# Fitting a helical minibinder to the strands of a WYL domain-containing protein

A histidine sits on a strand at the binding site of this target, a WYL domain-containing protein from Ideonella. Its ring offers both hydrogen bonding and a flat face to pack against, and it shares the site with valines, threonines and several arginines.

Target sequence: MSLPPDPSDDPDSPSGVPPGARALQARWRIHYETQDGGVSVRTVQISHLLERGPRQQILGHCETRGKDRAFRIDRIRRAYDLDRACRVDDPLADLRRACEQDDH

Starting minibinder, 91 residues: NLRKKYNSPSSRLYVAMLREELLDILEEGKKNGSEEEAYKEIMDLVKELRDNDMGDMMIFVMEDMIESGELDDPVMLKMLKEALAEAKALQ

Predicted complex (target, then binder):
Amino acid sequence: MSLPPDPSDDPDSPSGVPPGARALQARWRIHYETQDGGVSVRTVQISHLLERGPRQQILGHCETRGKDRAFRIDRIRRAYDLDRACRVDDPLADLRRACEQDDH
Amino acid sequence: NLRKKYNSPSSRLYVAMLREELLDILEEGKKNGSEEEAYKEIMDLVKELRDNDMGDMMIFVMEDMIESGELDDPVMLKMLKEALAEAKALQ
Repeated sequence: MSLPPDPSDDPDSPSGVPPGARALQARWRIHYETQDGGVSVRTVQISHLLERGPRQQILGHCETRGKDRAFRIDRIRRAYDLDRACRVDDPLADLRRACEQDDH
Repeated sequence: NLRKKYNSPSSRLYVAMLREELLDILEEGKKNGSEEEAYKEIMDLVKELRDNDMGDMMIFVMEDMIESGELDDPVMLKMLKEALAEAKALQ
């Protein structure tokens, strides 16, 4: 199997929450742009938002594939909030709002 | 019972979201001339929903969109009819 090309995109990184990650709870269906230019549809139970550095990511459990991983926000082509049953027009804004609800 | 599941207020919201989700894919595919990619994205959505026990809801939504006449674009309609046929075959 090939090595992961980018550690920030590697869901197989050691477990644990990176410094600076903010906790939230959201269940989204995302249409995620893969490295080969295709789109993969995934259901993710999001647990953290990481905004530090040049890439902003969500961390979560991919429910159908049964694996924890990170997803780059700039690769989320479309998102749908399964708890609210609505389209997510601005993923970063909604994620930040969800983090603020969990900070207490 | 699927009728109970799809007639509740929360089920109607989910149906509306899925309809919007399909329209988002179809409209982008037509606008960008990327119909083959749009079809693959629809089929990946279909498979994801099947794997999450929502395959019947996806079929319901696709059938309703075709029957309602909401799609008057022949390219979008053809794509959706082909996707529906394949979704039923995956059942």

That histidine is the target's H31. The starting binder approached it with two helices: helix 2 covered the target's R29, H31 and the stretch from R78 to R87, while helix 3 ran along the target's V39 to T43 and reached the loop at T64.

All structures and outcomes here were computed by a prediction model, and real binding may differ. Each candidate was made from the best design so far, the current lead, and compared with it. Replacements always refer to binder residues.

## Candidate 1: E41→F

Binder E41, on helix 3, hydrogen-bonded to the target's H31, rested against V39 and formed a salt bridge with R78. Replacing it with phenylalanine gave a large predicted loss.

No reliable binding pose emerged. A phenyl ring can make neither polar contact, and in this background it apparently offered too little in return.

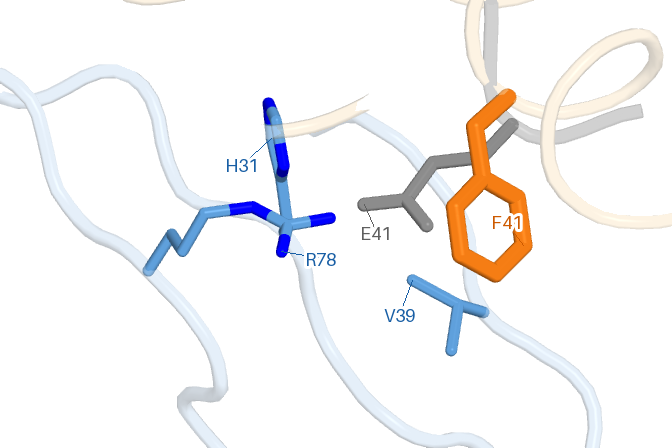
E41→F beside target H31, V39 and R78, with the old side chain gray, the new one orange and target residues blue. The close-ups each come from a single predicted structure, whose polar contacts are dashed; the text counts only contacts that most of the models share.

## Candidate 2: N52→F

Farther along helix 3, N52 made a hydrogen bond to the target's T64. With phenylalanine there, predicted affinity was much lower.

The binder could not be placed with confidence. The ring removed a hydrogen-bonding group and may have been too bulky for this polar edge of the site.

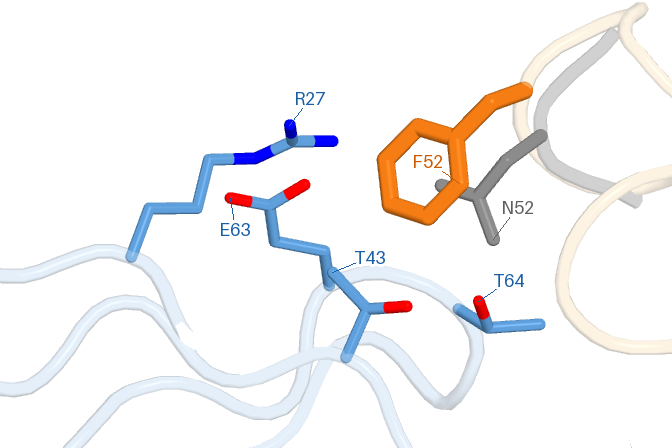
N52→F laid onto the earlier pose, with target R27, T43, E63 and T64.

## Candidate 3: L13→M/E48→W/L49→K

Binder E48 lay against the target's V41 and R42 and hydrogen-bonded to T64 and to both the backbone and side chain of T43. L13 and L49 only grazed the target's A85 and R29, respectively. This candidate came out far behind in the prediction.

Its pose was uncertain. Tryptophan cannot reproduce a carboxylate's hydrogen bonds, which makes E48→W the natural suspect, although it was never tested alone.

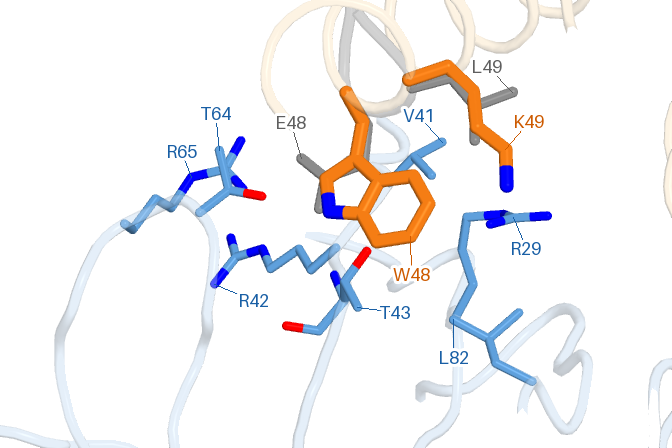
E48→W/L49→K laid onto the earlier pose, with target R29, V41, R42, T43, T64, R65 and L82.

## Candidate 4: E21→Q/L49→F/D51→R

On helix 2, E21 paired with the target's R29, hydrogen-bonded to H31 and lay against H31 and Y80. Binder L49 brushed target R29, and D51 touched target T64. The result was a large predicted loss.

No dependable complex was found. Neutralizing E21 and reversing the charge of D51 may both suit an arginine-rich surface poorly, but the three effects could not be separated.

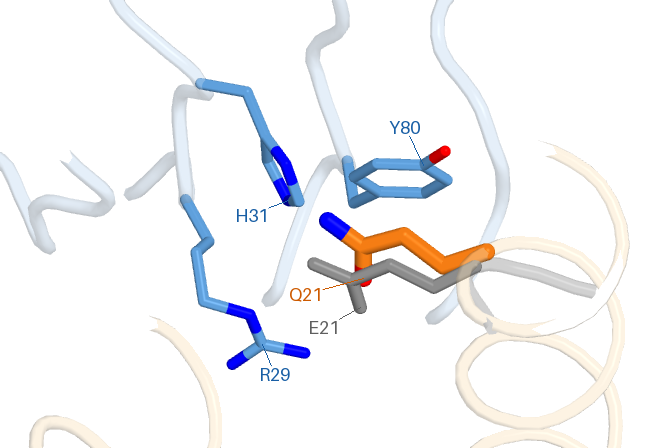
E21→Q laid onto the earlier pose, with target R29, H31 and Y80.

## Candidate 5: Y14→F/E41→L/E48→L

Binder Y14 hydrogen-bonded to the backbone of the target's L82 and touched A85. E41 made its polar contacts with target H31 and R78, and E48 with target T43 and T64. Predicted affinity fell sharply.

The model settled on no clear pose. Each replacement removed hydrogen-bonding atoms, and nonpolar surface presumably failed to compensate.

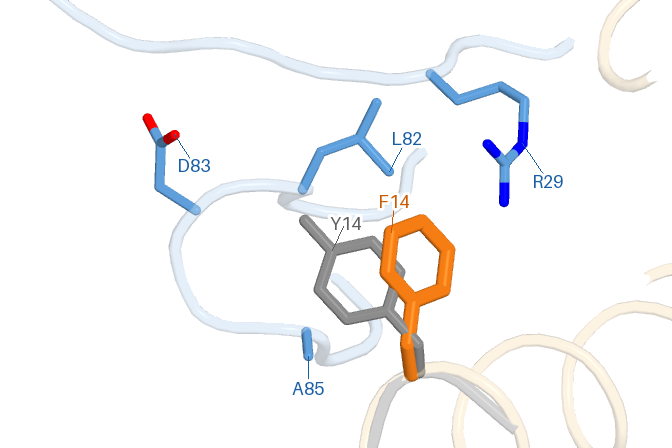
Y14→F laid onto the earlier pose, with target R29, L82, D83 and A85.

## Candidate 6: E41→T/L49→Q/N52→L

These replacements all lay on helix 3, where E41 contacted target H31, V39 and R78, L49 skimmed target R29, and N52 bonded to target T64. In the prediction, the candidate finished far behind the current lead.

There was no trustworthy pose to inspect. Threonine is probably too short to span the glutamate's partners, and a leucine side chain cannot hydrogen-bond, but the blame remained shared.

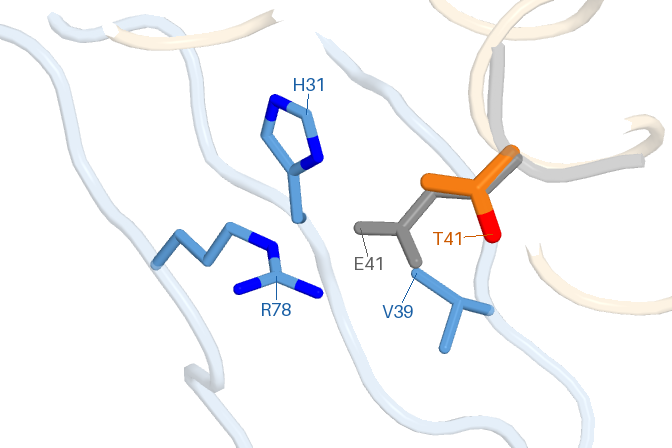
E41→T laid onto the earlier pose, with target H31, V39 and R78.

## Candidate 7: D44→S

Binder D44, on helix 3, sat against the target's V41 and hydrogen-bonded to its backbone. Serine left predicted affinity essentially unchanged, so the starting design remained the current lead.

S44 made the same contacts, suggesting that the negative charge contributed little here.

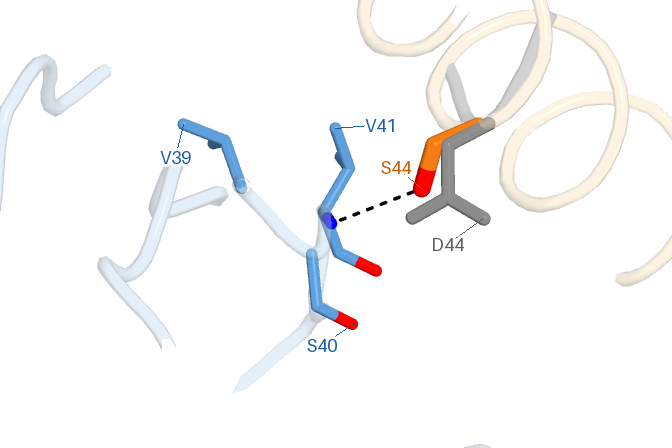
D44→S beside target V39, S40 and V41.

## Candidate 8: D51→G

D51, on helix 3, leaned on the target's loop residue T64. Glycine produced a predicted gain, and this candidate became the current lead.

G51 had no persistent contact with the target, so the contacts do not explain the gain. Removing the side chain may have let this part of the helix settle differently.

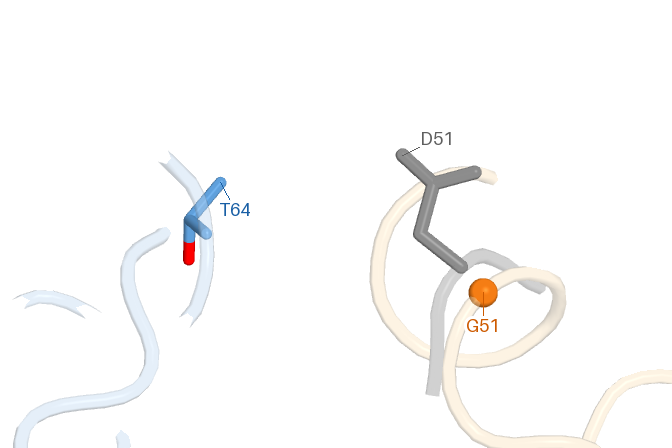
D51→G beside target T64.

## Candidate 9: E41→F/N52→Q/D72→K

In the current lead, E41 still engaged target H31, V39 and R78, while N52 only brushed target R27 and T43. D72, in a binder loop, had no regular target partner. Predicted affinity was much lower.

Q52 hydrogen-bonded to target T43, but F41 reached only target V39. Binder D24 gained contact with target R78, while D44 lost its hydrogen bond to target V41 and L45 lost its packing there. Helix 3 appeared to have loosened from the strand.

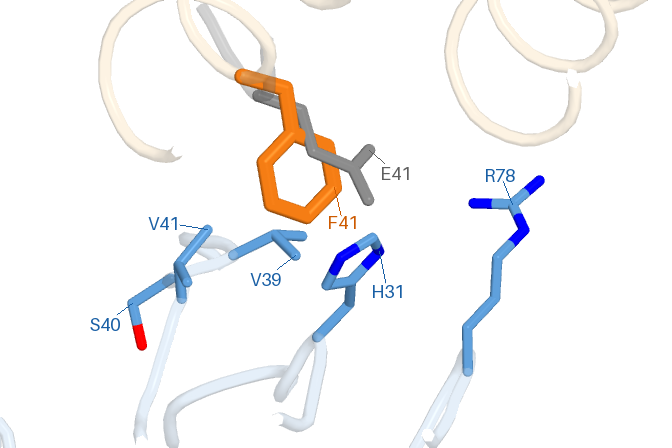
E41→F beside target H31, V39, S40, V41 and R78.

## Candidate 10: Y14→L

Y14, on helix 2, now rested against the target's L82 and A85. The leucine version came out behind in the prediction.

L14 made only glancing contact with those residues, probably because it lacks the reach of the aromatic ring.

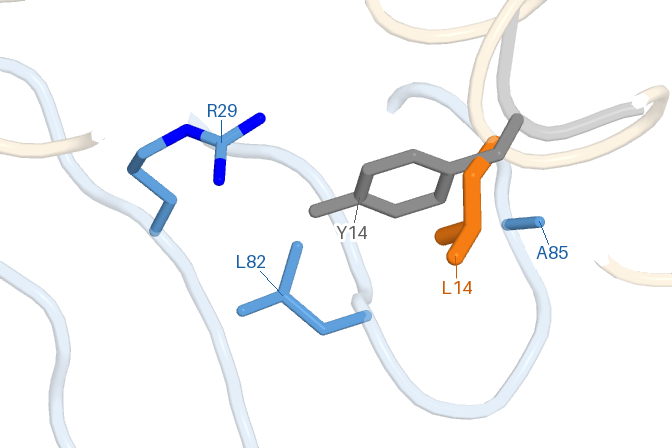
Y14→L beside target R29, L82 and A85.

## Candidate 11: E37→K/E41→F/N52→Q

E37, on helix 3, had no lasting target contact. E41 held target H31, V39 and R78, and N52 lightly touched target R27 and T43. Together the replacements brought a large predicted loss.

The pose was unresolved. Removing two acids and adding a lysine near the target's arginines may have weakened electrostatic attraction.

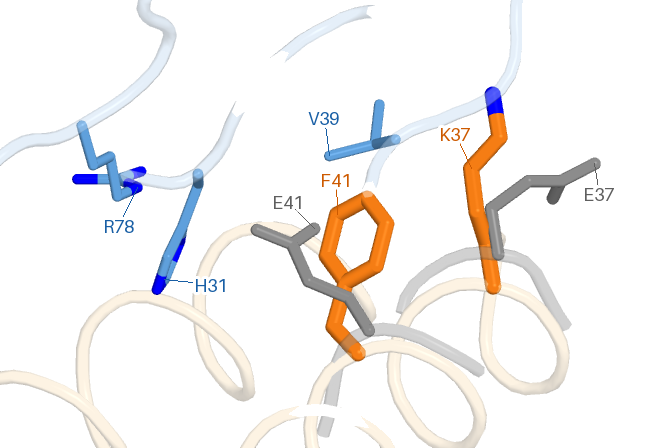
E37→K/E41→F with target H31, V39 and R78.

## Candidate 12: E41→F/D44→A/N52→Q

E41 and N52 had the contacts just described, and D44 touched the target's V41 and bonded to its backbone. This candidate came out ahead in the prediction, and all three replacements joined G51 in the current lead.

F41 lay against target H31, V39 and R77, and A44 fitted against target S40 and V41. Q52 hydrogen-bonded to target T43 and E63 while touching T43 and T64. Binder E37 gained a salt bridge to target R77, although D24 and I25 lost contacts with target R78.

Candidates 9 and 11 also carried F41 and Q52, but kept D44. A small alanine one turn from the phenylalanine may have let the helix sit close enough to seat the ring. Each of those candidates had another replacement too, so the comparison does not isolate D44→A.

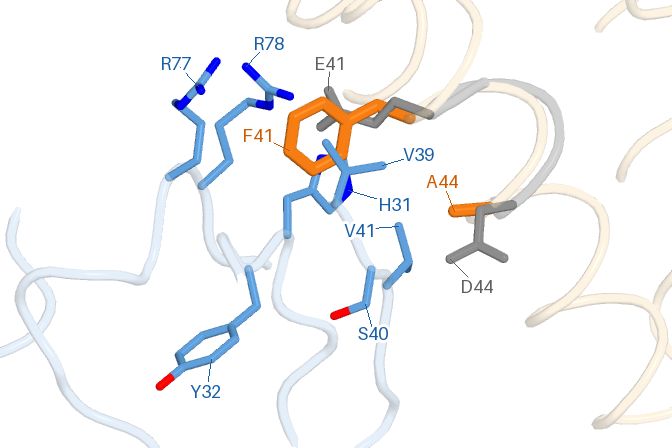
E41→F/D44→A with target H31, Y32, V39, S40, V41, R77 and R78.

## Candidate 13: F41→I

The binder's F41 covered target H31, V39 and R77. Isoleucine in its place lowered predicted affinity greatly.

I41 retained only target V39, and A44 lost target S40, though binder D24 picked up contacts with target R78. Hydrophobicity alone seemed insufficient, since a short, branched side chain cannot span the same surface as a flat ring.

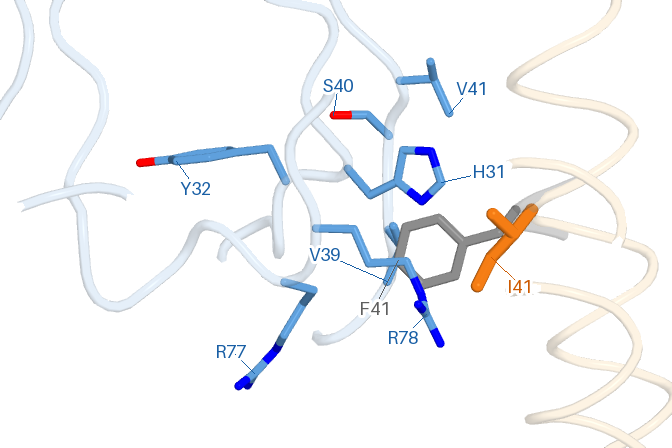
F41→I with target H31, Y32, V39, S40, V41, R77 and R78.

## Candidate 14: F41→Y

This replacement added a hydroxyl to the ring that lay on target H31, V39 and R77. It gave a predicted loss, though a smaller one than isoleucine.

Y41 kept target H31 and V39 but lost R77, while binder K40 gained contact with V39. The ring likely preserved part of the fit, with the hydroxyl finding no partner to repay its burial.

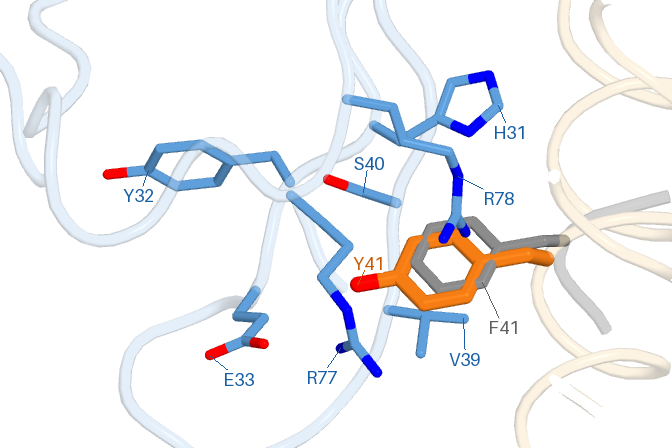
F41→Y with target H31, Y32, E33, V39, S40, R77 and R78.

## Candidate 15: Q52→K

Binder Q52 hydrogen-bonded to the target's T43 and E63 and touched T64. With lysine, the candidate dropped far behind in the prediction.

No convincing pose remained. Lysine might seem a match for target E63, but it cannot accept hydrogen bonds as an amide does, and the target's nearby R27 and R29 may have repelled it.

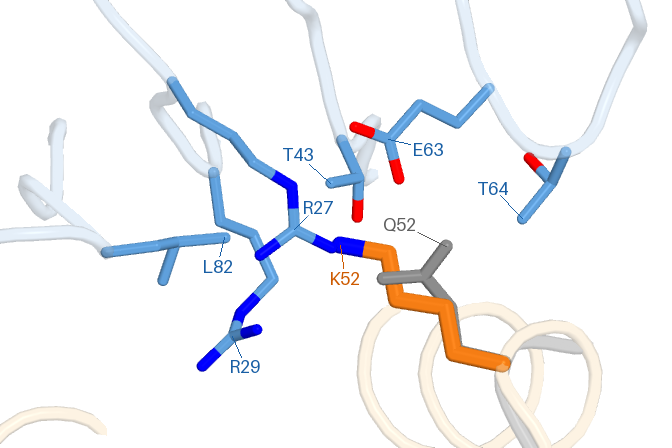
Q52→K laid onto the earlier pose, with target R27, R29, T43, E63, T64 and L82.

## Candidate 16: E21→D/K40→R/F41→L

E21 engaged target R29, H31 and Y80, K40 just reached target V39, and F41 covered target H31, V39 and R77. A large predicted loss followed.

The binder's placement was uncertain. Aspartate keeps the charge with less reach, and leucine lacks the ring, so two contacts with target H31 may have weakened together.

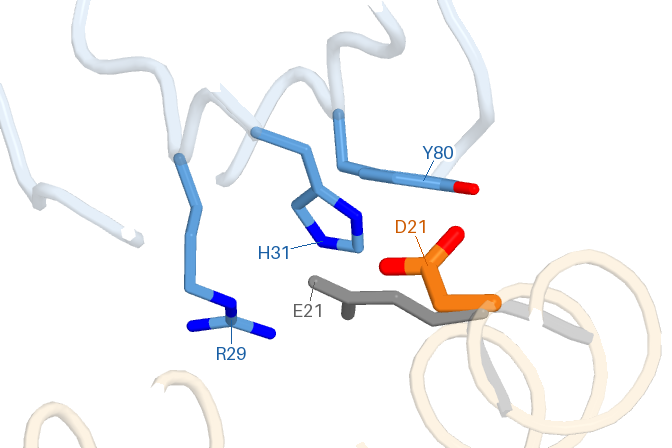
E21→D laid onto the earlier pose, with target R29, H31 and Y80.

## Candidate 17: E20→A/E37→K/V75→I

E20, on helix 2, lay against the target's R87 in a salt bridge, and E37 paired with target R77. V75, on helix 5, had no consistent target contact. Predicted affinity was higher, and all three replacements were carried forward.

K37 formed a salt bridge with target E33 and touched V39, despite lying near the positive R77. Neither A20 nor I75 held a target contact. Binder L13, D24 and F41 gained packing against target A85, R87 and Y32, respectively, while Y14 lost contacts with target R29 and L82, and M17 with target Y80.

The new salt bridge is a plausible contributor, but it was not isolated, and K37 had also been part of the predicted loss in candidate 11.

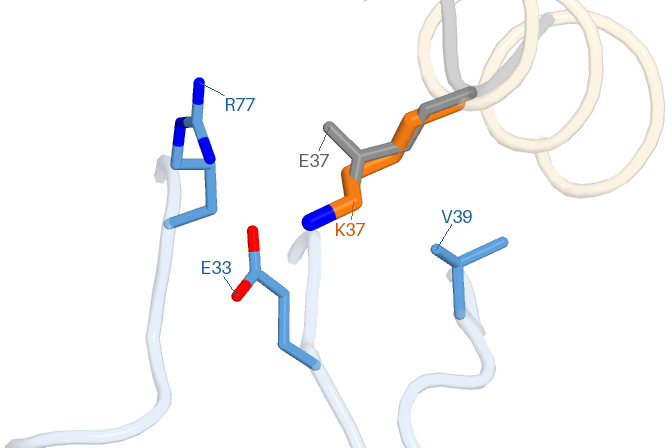
E37→K beside target E33, V39 and R77.

## Candidate 18: L18→E/I25→Q/A44→W

On helix 2, L18 grazed target R29 and I25 rested on target H31, while A44 on helix 3 sat against target S40 and V41. This combination came out far behind in the prediction.

It yielded no reliable pose. Tryptophan probably crowded the target strand, and making two hydrophobic residues polar may also have disturbed the binder's own packing.

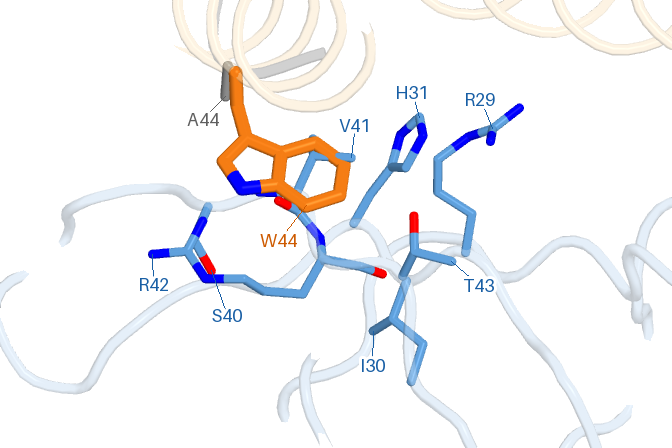
A44→W laid onto the earlier pose, with target R29, I30, H31, S40, V41, R42 and T43.

## Candidate 19: D24→L/K37→F/F41→Y

D24 hydrogen-bonded to target Y80 and paired with R87, and K37 paired with target E33 and touched V39. F41 contacted target H31, Y32, E33, V39 and R77. Predicted affinity was far lower.

The complex could not be modelled confidently. Removing two salt bridges likely added to the cost already seen for tyrosine alone.

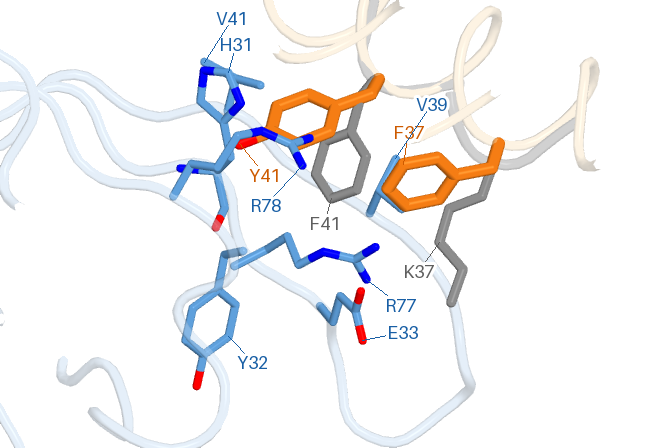
K37→F/F41→Y laid onto the earlier pose, with target H31, Y32, E33, V39, V41, R77 and R78.

## The final design: E20→A/E37→K/E41→F/D44→A/D51→G/N52→Q/V75→I

Candidate 17 was the best overall, with a confidently modelled interface and a large predicted gain over the start.

Final sequence: NLRKKYNSPSSRLYVAMLRAELLDILEEGKKNGSEEKAYKFIMALVKELRGQDMGDMMIFVMEDMIESGELDDPIMLKMLKEALAEAKALQ

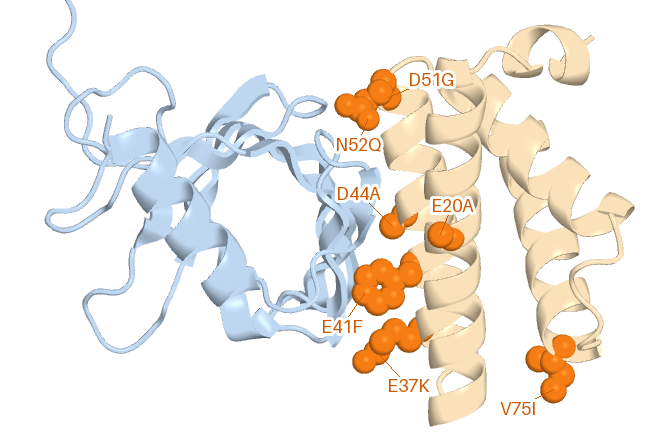
The final complex, with the target pale blue, the binder pale orange and side chains that differ from the start as orange spheres.

## What this target wants from a binder

On helix 3, the predictions favored phenylalanine at binder position 41, spread over target H31, V39 and R77, together with a small alanine at 44. The ring came out ahead only in designs that had this alanine, and neither tyrosine nor isoleucine matched it. Binder L45 continued the packing against target R29 and V41. Polar side chains flanked this patch: E48 and a neutral Q52 hydrogen-bonded around target T43, E63 and T64, and K37 paired with target E33. Glycine was preferred to aspartate at 51.

On helix 2, the favored design kept acids at 21, 24 and 28 facing the target's arginines, with E21 also bonding to target H31. Hydrophobic L13 and M17 covered the area around target A85, and I25 lay on target H31. These roles rest mainly on modelled contacts, since none of these positions was changed alone.

The predictions argued against leucine at 14 and against phenylalanine or lysine at 52. With less certainty, because the replacements came in groups, they also disfavored bulk at 44 and giving up the binder's E21, D24 or E48.